Designing a minibinder against a Streptomyces NUDIX domain-containing protein

Target sequence: MVLLALRSDGRVALVRRAGCPDQGQLALVGGRLEPAEWLDEAACRQASHALGIQVDVQDIELSGLLHYRSEQGAGRLCTVFATQHWSGEPRNAAPLKHSEVVWADPGGPPADCRPLTHAVLNQYVAGTLYGALAMPAAG

Starting binder: GLSEEEIEERYRRALRRVVDKLREFRRKRRYSSDREELTRERRGIYRDLGSAMRTYGRLMREFRERERRQ

This is the structural model for those sequences.
């Protein structure tokens, strides 16, 4: 899952990866779902871990689903959540994993975003709910 | 046991149902002022999505175990 933490000016929180191999690329806040965890709870946990903010599950919305295939042909699902409300001040709360927090325009994000980050932001800007829920393209 | 294709088809159907519910919820949100009911309905949709993802993961694990025995 990934989370769009949207500031009142419409900018989204990105985190710069600190470690190799993808050192220096920008990503959305996100992570894996833990066992017995609900998706909205996972989004709130990831917001706390990465940004140090507290998000109420009532303020979490599913923005989209991005279904894609890995290079090995495996089907992958990225669940995209959004929030515009939280308590606490956003900060780099995971400095071993991230070197900075960057607030970016989702309509014109930095070129050094990871490819999946670009795809999610494009989907968000287009307002597509499940256009990336891939039906196989006709050959 | 289910084939890989049957598991994938069940997953696609479950995801389509979730998306349809979310579209309907977004329409209803325009007309409703009951915030608690809207939150409950929305969270139900997220739980259905999580359940579909867990079911798919379990079925694919079982399928791959059957393949290893052949």
């Amino acid at each position: 899952m990934v989370l769009l933490a949207l500031r009142s000016d419409g900018r989204v929180a990105l985190v710069r990866r600190a470690g190799c191999p993808d050192q220096g690329q920008l990503a959305l806040v996100g992570g894996r779902l833990e066992p017995a965890e609900w998706l909205d709870e996972a989004a709130c946990r990831q917001a706390s871990h990465a940004l140090g903010i507290q998000v109420d599950v009532q303020d979490i919305e599913l923005s989209g689903l991005l279904h894609y295939r890995s290079e090995q042909g495996a089907g992958r699902l990225c669940t995209v959540f959004a929030t515009q409300h939280w308590s606490g001040e956003p900060r780099n709360a995971a400095p071993l994993k991230h070197s900075e927090v960057v607030w970016a325009d989702p309509g014109g994000p930095p070129a050094d975003c990871r490819p999946l980050t670009h795809a999610v932001l494009n989907q968000y800007v287009a307002g597509t709910l499940y256009g990336a829920l891939a039906m196989p393209a006709a050959g | 046991g289910l084939s890989e294709e049957e598991i994938e088809e069940r997953y696609r159907r479950a995801l389509r149902r979730v998306v349809d519910k979310l579209r309907e919820f977004r329409r209803k949100r325009r007309y409703s002022s009951d915030r608690e009911e809207l939150t409950r309905e929305r969270r139900g949709i997220y739980r259905d999505l999580g359940s579909a993802m867990r079911t798919y993961g379990r079925l694919m694990r079982e399928f791959r175990e059957r393949e290893r025995r052949q």

All structures and binding outcomes here are computed predictions, not laboratory measurements.

1. The binder mutation Phe25Tyr is predicted to help. Phe25, on the first helix, has no stable contact with the target, whereas tyrosine adds a hydroxyl that hydrogen-bonds to target Glu61, a strand residue. Binder Arg26 also gains a hydrogen bond to the target's Ser63 backbone, while binder Leu49 leaves target Leu62. The new polar contacts plausibly explain the gain. This variant becomes the incumbent, the best design so far and the basis for further mutations.

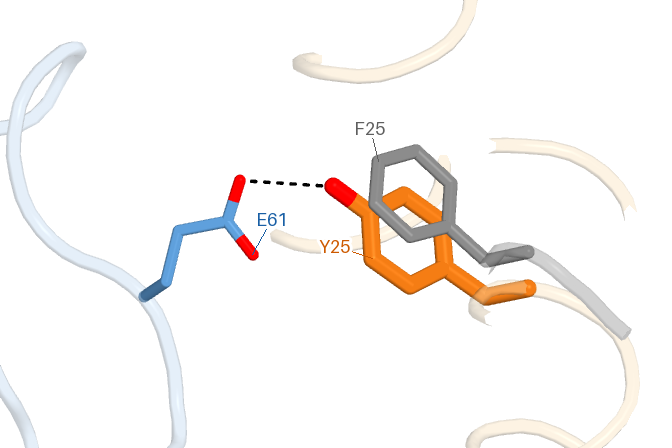
Phe25Tyr beside target Glu61, with the old side chain gray, the new one orange and target residues blue. In every panel, a dashed line is a polar contact in that particular model; a bond that most other predictions lack is treated as absent in the text.

2. With Arg64Lys in place, the binder is predicted to hold the target about as before. Neither side chain at this second-helix position engages the target consistently, so exchanging one positive charge for another probably matters little. The incumbent stays.

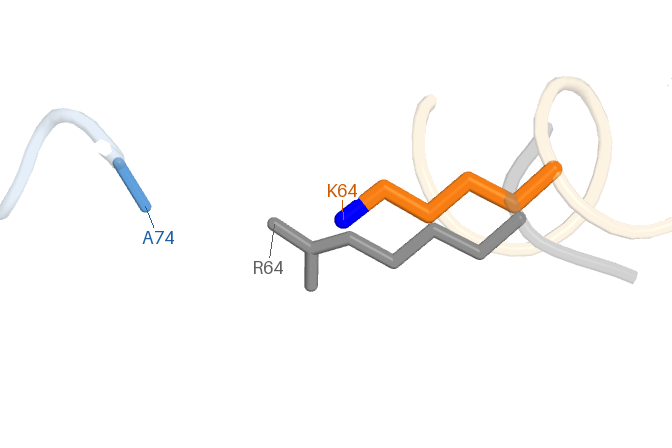
Arg64Lys, shown with target Ala74.

3. Leu49Ala brings a predicted loss of affinity. From the second helix, Leu49 rests against target Leu39, Leu65 and Thr79. Alanine retains only Leu65, the binder shifts, and Tyr25 loses its bond to target Glu61. A methyl group appears too small to fill this largely hydrophobic patch, and the mutation is dropped.

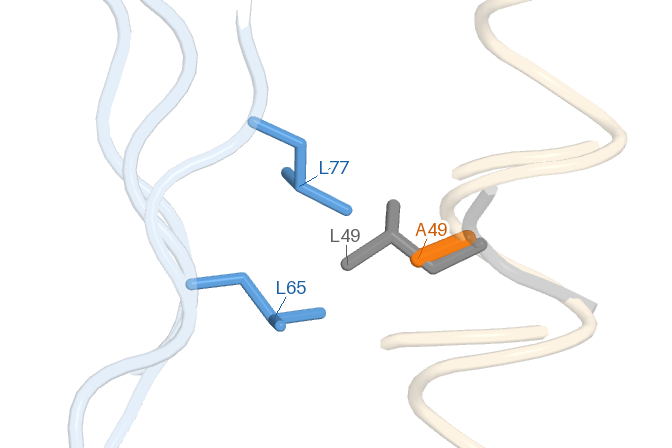
Leu49Ala with target Leu65 and Leu77, the old binder superimposed on the new pose.

4. The Tyr46Arg change seems to hurt predicted binding. Tyr46, on the second helix, lies against target Asp40, Glu61, Leu62 and Phe81 and hydrogen-bonds to the Leu62 backbone. Arginine keeps only Asp40, forming a salt bridge there as binder Arg43 loses its own. A charge pair apparently cannot replace the ring's broad packing and the hydroxyl's backbone bond. Tyr46 stays.

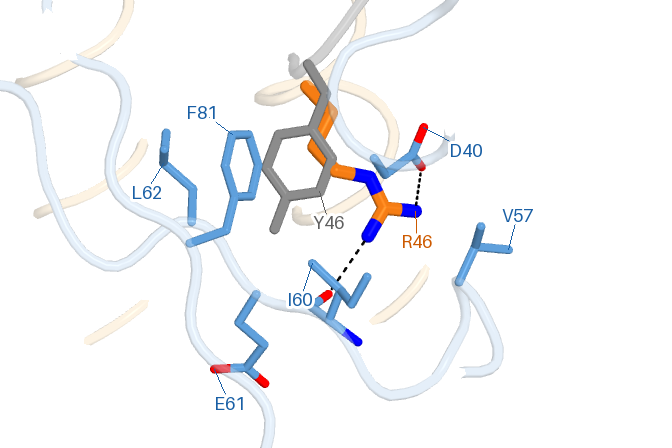
Tyr46Arg among target Asp40, Glu61, Leu62 and Phe81.

5. Carrying Leu49Thr, the binder is expected to bind much more loosely. Threonine gives up leucine's packing and merely grazes target Leu65, Leu77 and Thr79, while binder Arg42 loses its bonds to the target's Gln58 and Ile60 backbone. Like alanine, threonine is probably too short, and its hydroxyl may suit the nonpolar surroundings poorly. Leu49 is retained.

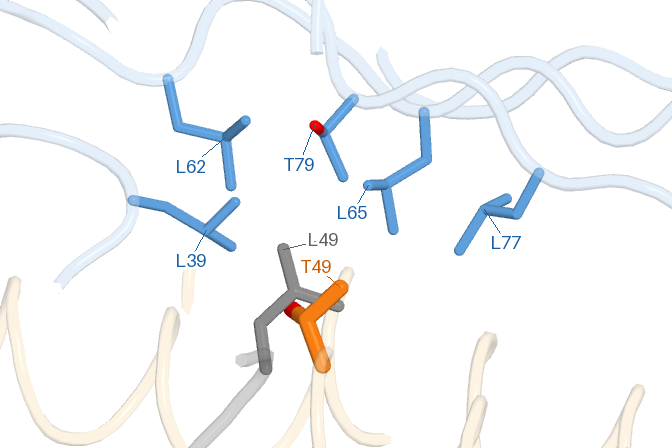
Leu49Thr with target Leu39, Leu65, Leu77 and Thr79.

6. For Tyr25Arg, the forecast is lower affinity. Arginine converts the hydrogen bond with target Glu61 into a salt bridge, and binder Arg26 loses its bond to the target's Ser63 backbone. Since tyrosine outperforms both phenylalanine and arginine, this position may favor a rigid ring combined with a polar tip. The incumbent keeps Tyr25.

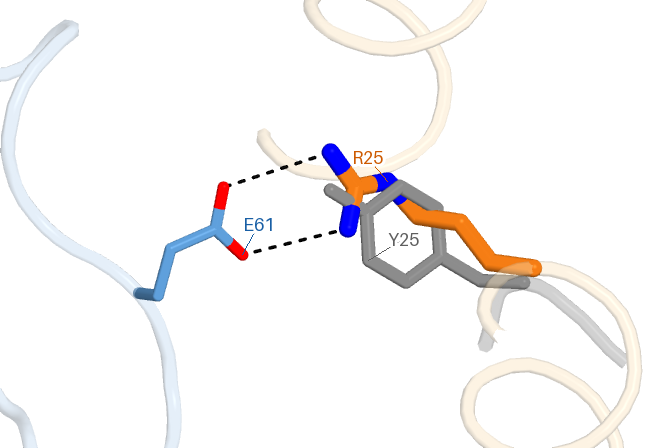
Tyr25Arg beside target Glu61.

7. The Arg43Ser change seems to do little to predicted binding. Arg43, on the second helix, forms a salt bridge with target Asp40 and touches Val57; serine maintains neither contact. Salt bridges exposed to water often contribute little net energy, which may be the case here. The incumbent is unchanged.

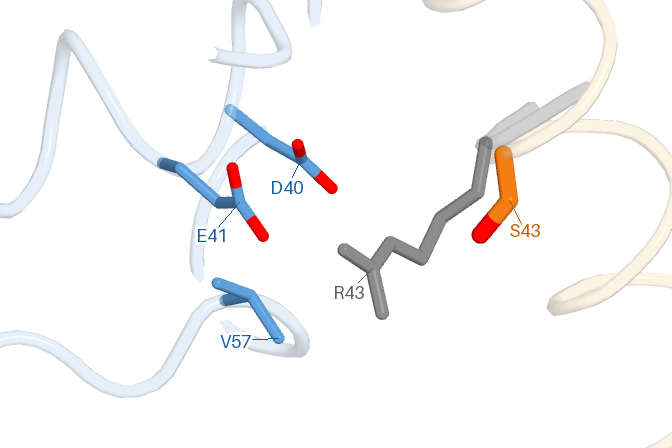
Ser replacing binder Arg43 near target Asp40, Glu41 and Val57.

8. Once Ser51Glu is introduced, the modelled binding is much the same. Neither serine nor glutamate at this second-helix site has a lasting target contact, so the added negative charge presumably meets only solvent. The mutation is not carried forward.

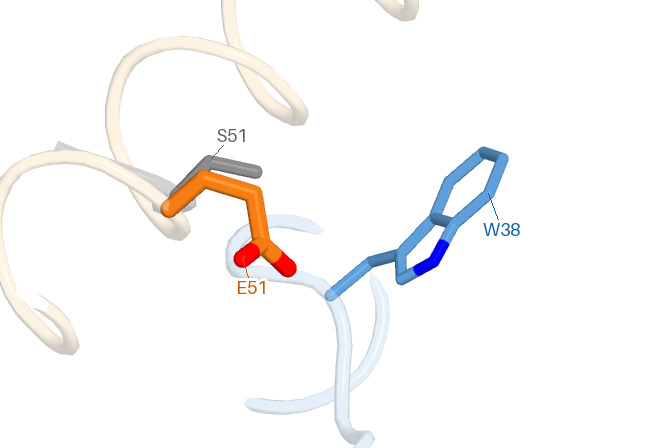
Ser51Glu, shown with target Trp38.

9. Met53Glu registers as roughly neutral for predicted affinity. Met53, on the second helix, packs against target Leu39, Leu77 and Thr79, while glutamate keeps only Leu77. Binder Tyr25 loses its bond to target Glu61, but binder Tyr11 and Leu15 pick up target His67, and Leu15 also reaches Tyr130. These gains may offset the losses. Met53 stays.

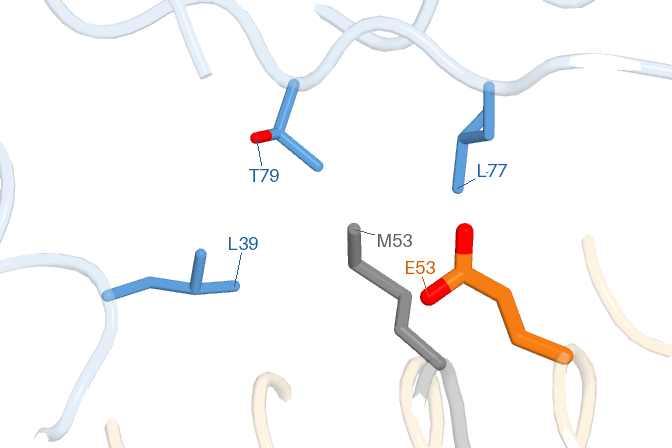
Met53Glu with target Leu39, Leu77 and Thr79.

10. The Thr39Glu change appears to weaken predicted binding. Binder Thr39, early in the second helix, sits against target Gln58, which glutamate hardly reaches. Binder Arg42 loses its bond to the Gln58 backbone, and Tyr25 its bond to Glu61. A longer, negative side chain may be unwelcome near the target's acidic Asp59 and Glu61. The variant is set aside.

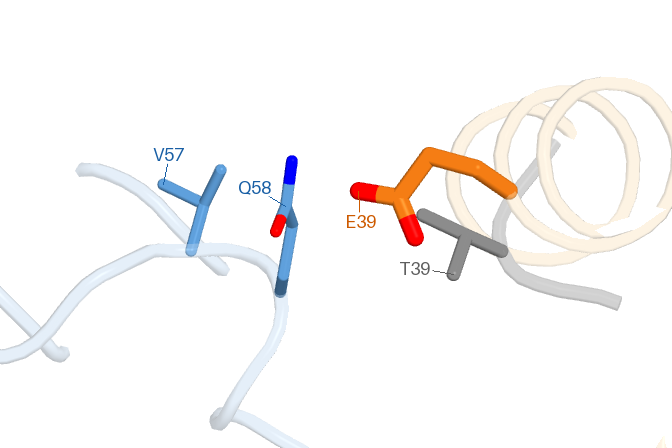
Thr39Glu beside target Val57 and Gln58.

11. With Met53Tyr, the binder is predicted to bind far more weakly. Tyrosine loses methionine's contacts with target Leu39, Leu77 and Thr79 and only brushes Arg76. The hydrogen bonds from binder Tyr25 to Glu61 and from Arg42 to the target backbone also disappear. Because glutamate is tolerated here, the likely problem is the ring's bulk and rigidity rather than polarity. The incumbent stands.

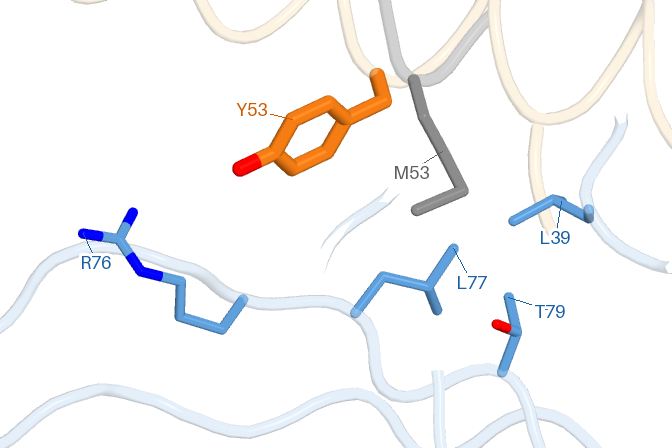
Met53Tyr with target Leu39, Arg76, Leu77 and Thr79.

12. Arg42Leu comes with a large predicted loss of affinity. From the second helix, Arg42 hydrogen-bonds to the backbone of target Gln58 and Ile60 and forms a salt bridge with Glu61. With leucine, no reliable bound arrangement emerges, so there are no new contacts to inspect. Leucine has neither charge nor side-chain hydrogen-bond donors, which suggests that these polar interactions anchor the binder. It is discarded.

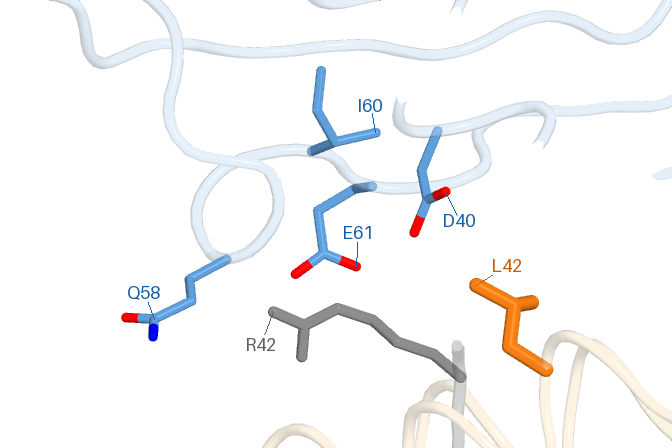
Arg42Leu with target Asp40, Gln58, Ile60 and Glu61.

13. The Met53Gln change seems to leave predicted binding about level. Like glutamate, glutamine keeps target Leu77 but gives up Leu39 and Thr79, and binder Tyr11 and Leu15 again reach target His67. Position 53 thus appears to accept a slender, flexible side chain, whether nonpolar, polar or charged. The incumbent keeps methionine.

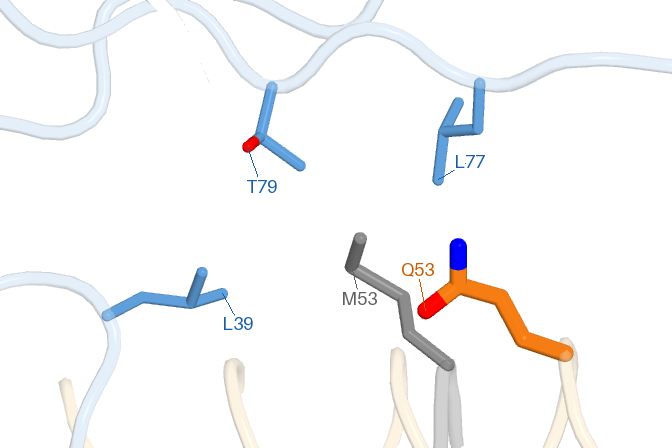
Met53Gln with target Leu39, Leu77 and Thr79.

14. With Arg23Gln in place, the expected binding is essentially unchanged. In the incumbent, Arg23 on the first helix only skims target Leu129, a loop residue. Glutamine packs against it more fully, but this small contact apparently adds little, and the charge seems dispensable. The mutation is not kept.

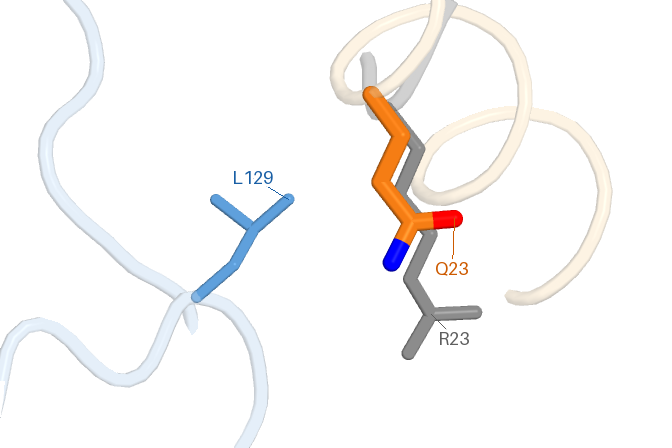
Arg23Gln beside target Leu129.

15. For Arg42Lys, the forecast is a large gain in affinity. Lysine preserves the hydrogen bonds to the target's Gln58 and Ile60 backbone and the salt bridge with Glu61, while its packing moves from Glu61 to Gln58. Binder Arg26 gains a bond to the target's Leu62 backbone, and Leu49 regains contact with Leu62. The compact ammonium group may fit this cluster of oxygens better than arginine's broad guanidinium, though the contacts alone do not explain so large a gain. This variant becomes the incumbent.

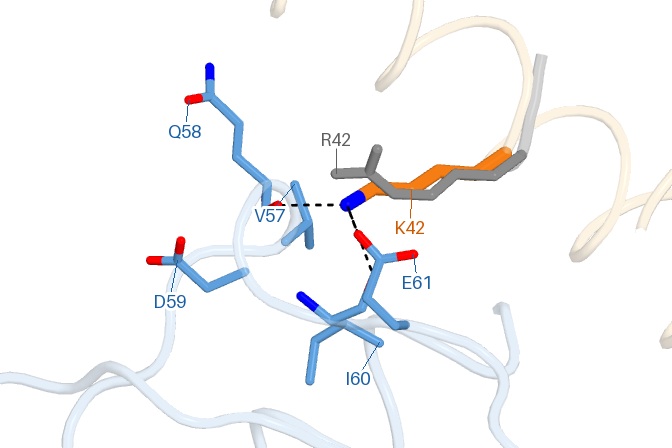
Arg42Lys beside the target segment from Val57 to Glu61.

16. The Lys42Tyr change is predicted to hurt badly. As with leucine, the modelling yields no dependable complex. Tyrosine can donate a hydrogen bond, but it is bulky and uncharged, and probably cannot serve the target's Gln58 and Ile60 backbone and Glu61 together as lysine does. Lys42 stays.

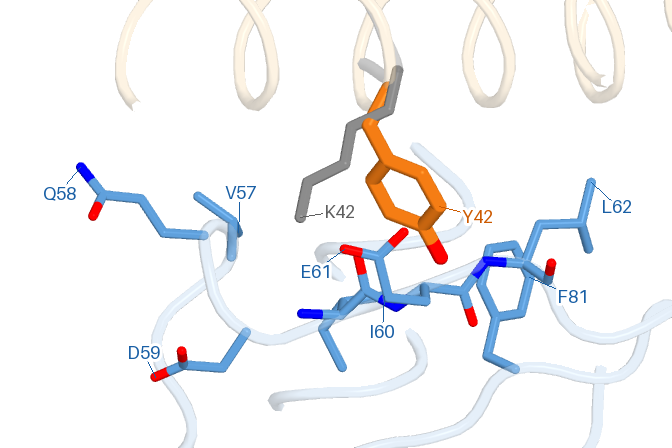
Lys42Tyr with target Gln58, Ile60, Glu61 and Leu62, the variant superimposed on the earlier design's pose.

The best design overall is Phe25Tyr/Arg42Lys. Its interface is modelled with confidence, and it is predicted to bind far better than the starting binder.

Final binder: GLSEEEIEERYRRALRRVVDKLREYRRKRRYSSDREELTREKRGIYRDLGSAMRTYGRLMREFRERERRQ

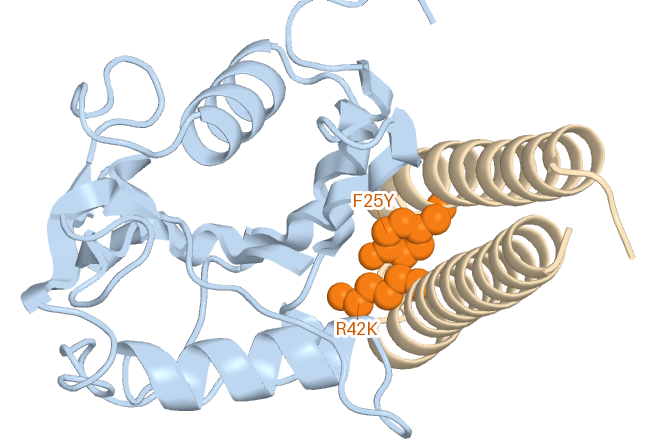
The final complex, with the target pale blue, the binder pale orange and the side chains of Tyr25 and Lys42 as orange spheres.

The predictions favor a binder that combines a polar anchor with hydrophobic packing. The anchor is a positive side chain at binder position 42, preferably lysine, meeting the target's Gln58 and Ile60 backbone and Glu61. Tyrosine is preferred at 25, where it also reaches Glu61, and at 46, where it spans Asp40, Glu61, Leu62 and Phe81. Position 49 favors leucine to cover target Leu39, Leu62, Leu65 and Thr79, and position 53 a flexible, unbranched side chain against Leu77. Binder positions 23, 43, 51 and 64 tolerate the substitutions tried, without benefit.

The changes to avoid, according to the predictions, are uncharged replacements such as leucine or tyrosine at 42, short side chains at 49, a bulky ring at 53 and glutamate in place of Thr39. They also disfavor trading either Tyr25 or Tyr46 for arginine, even though each exchange creates a salt bridge.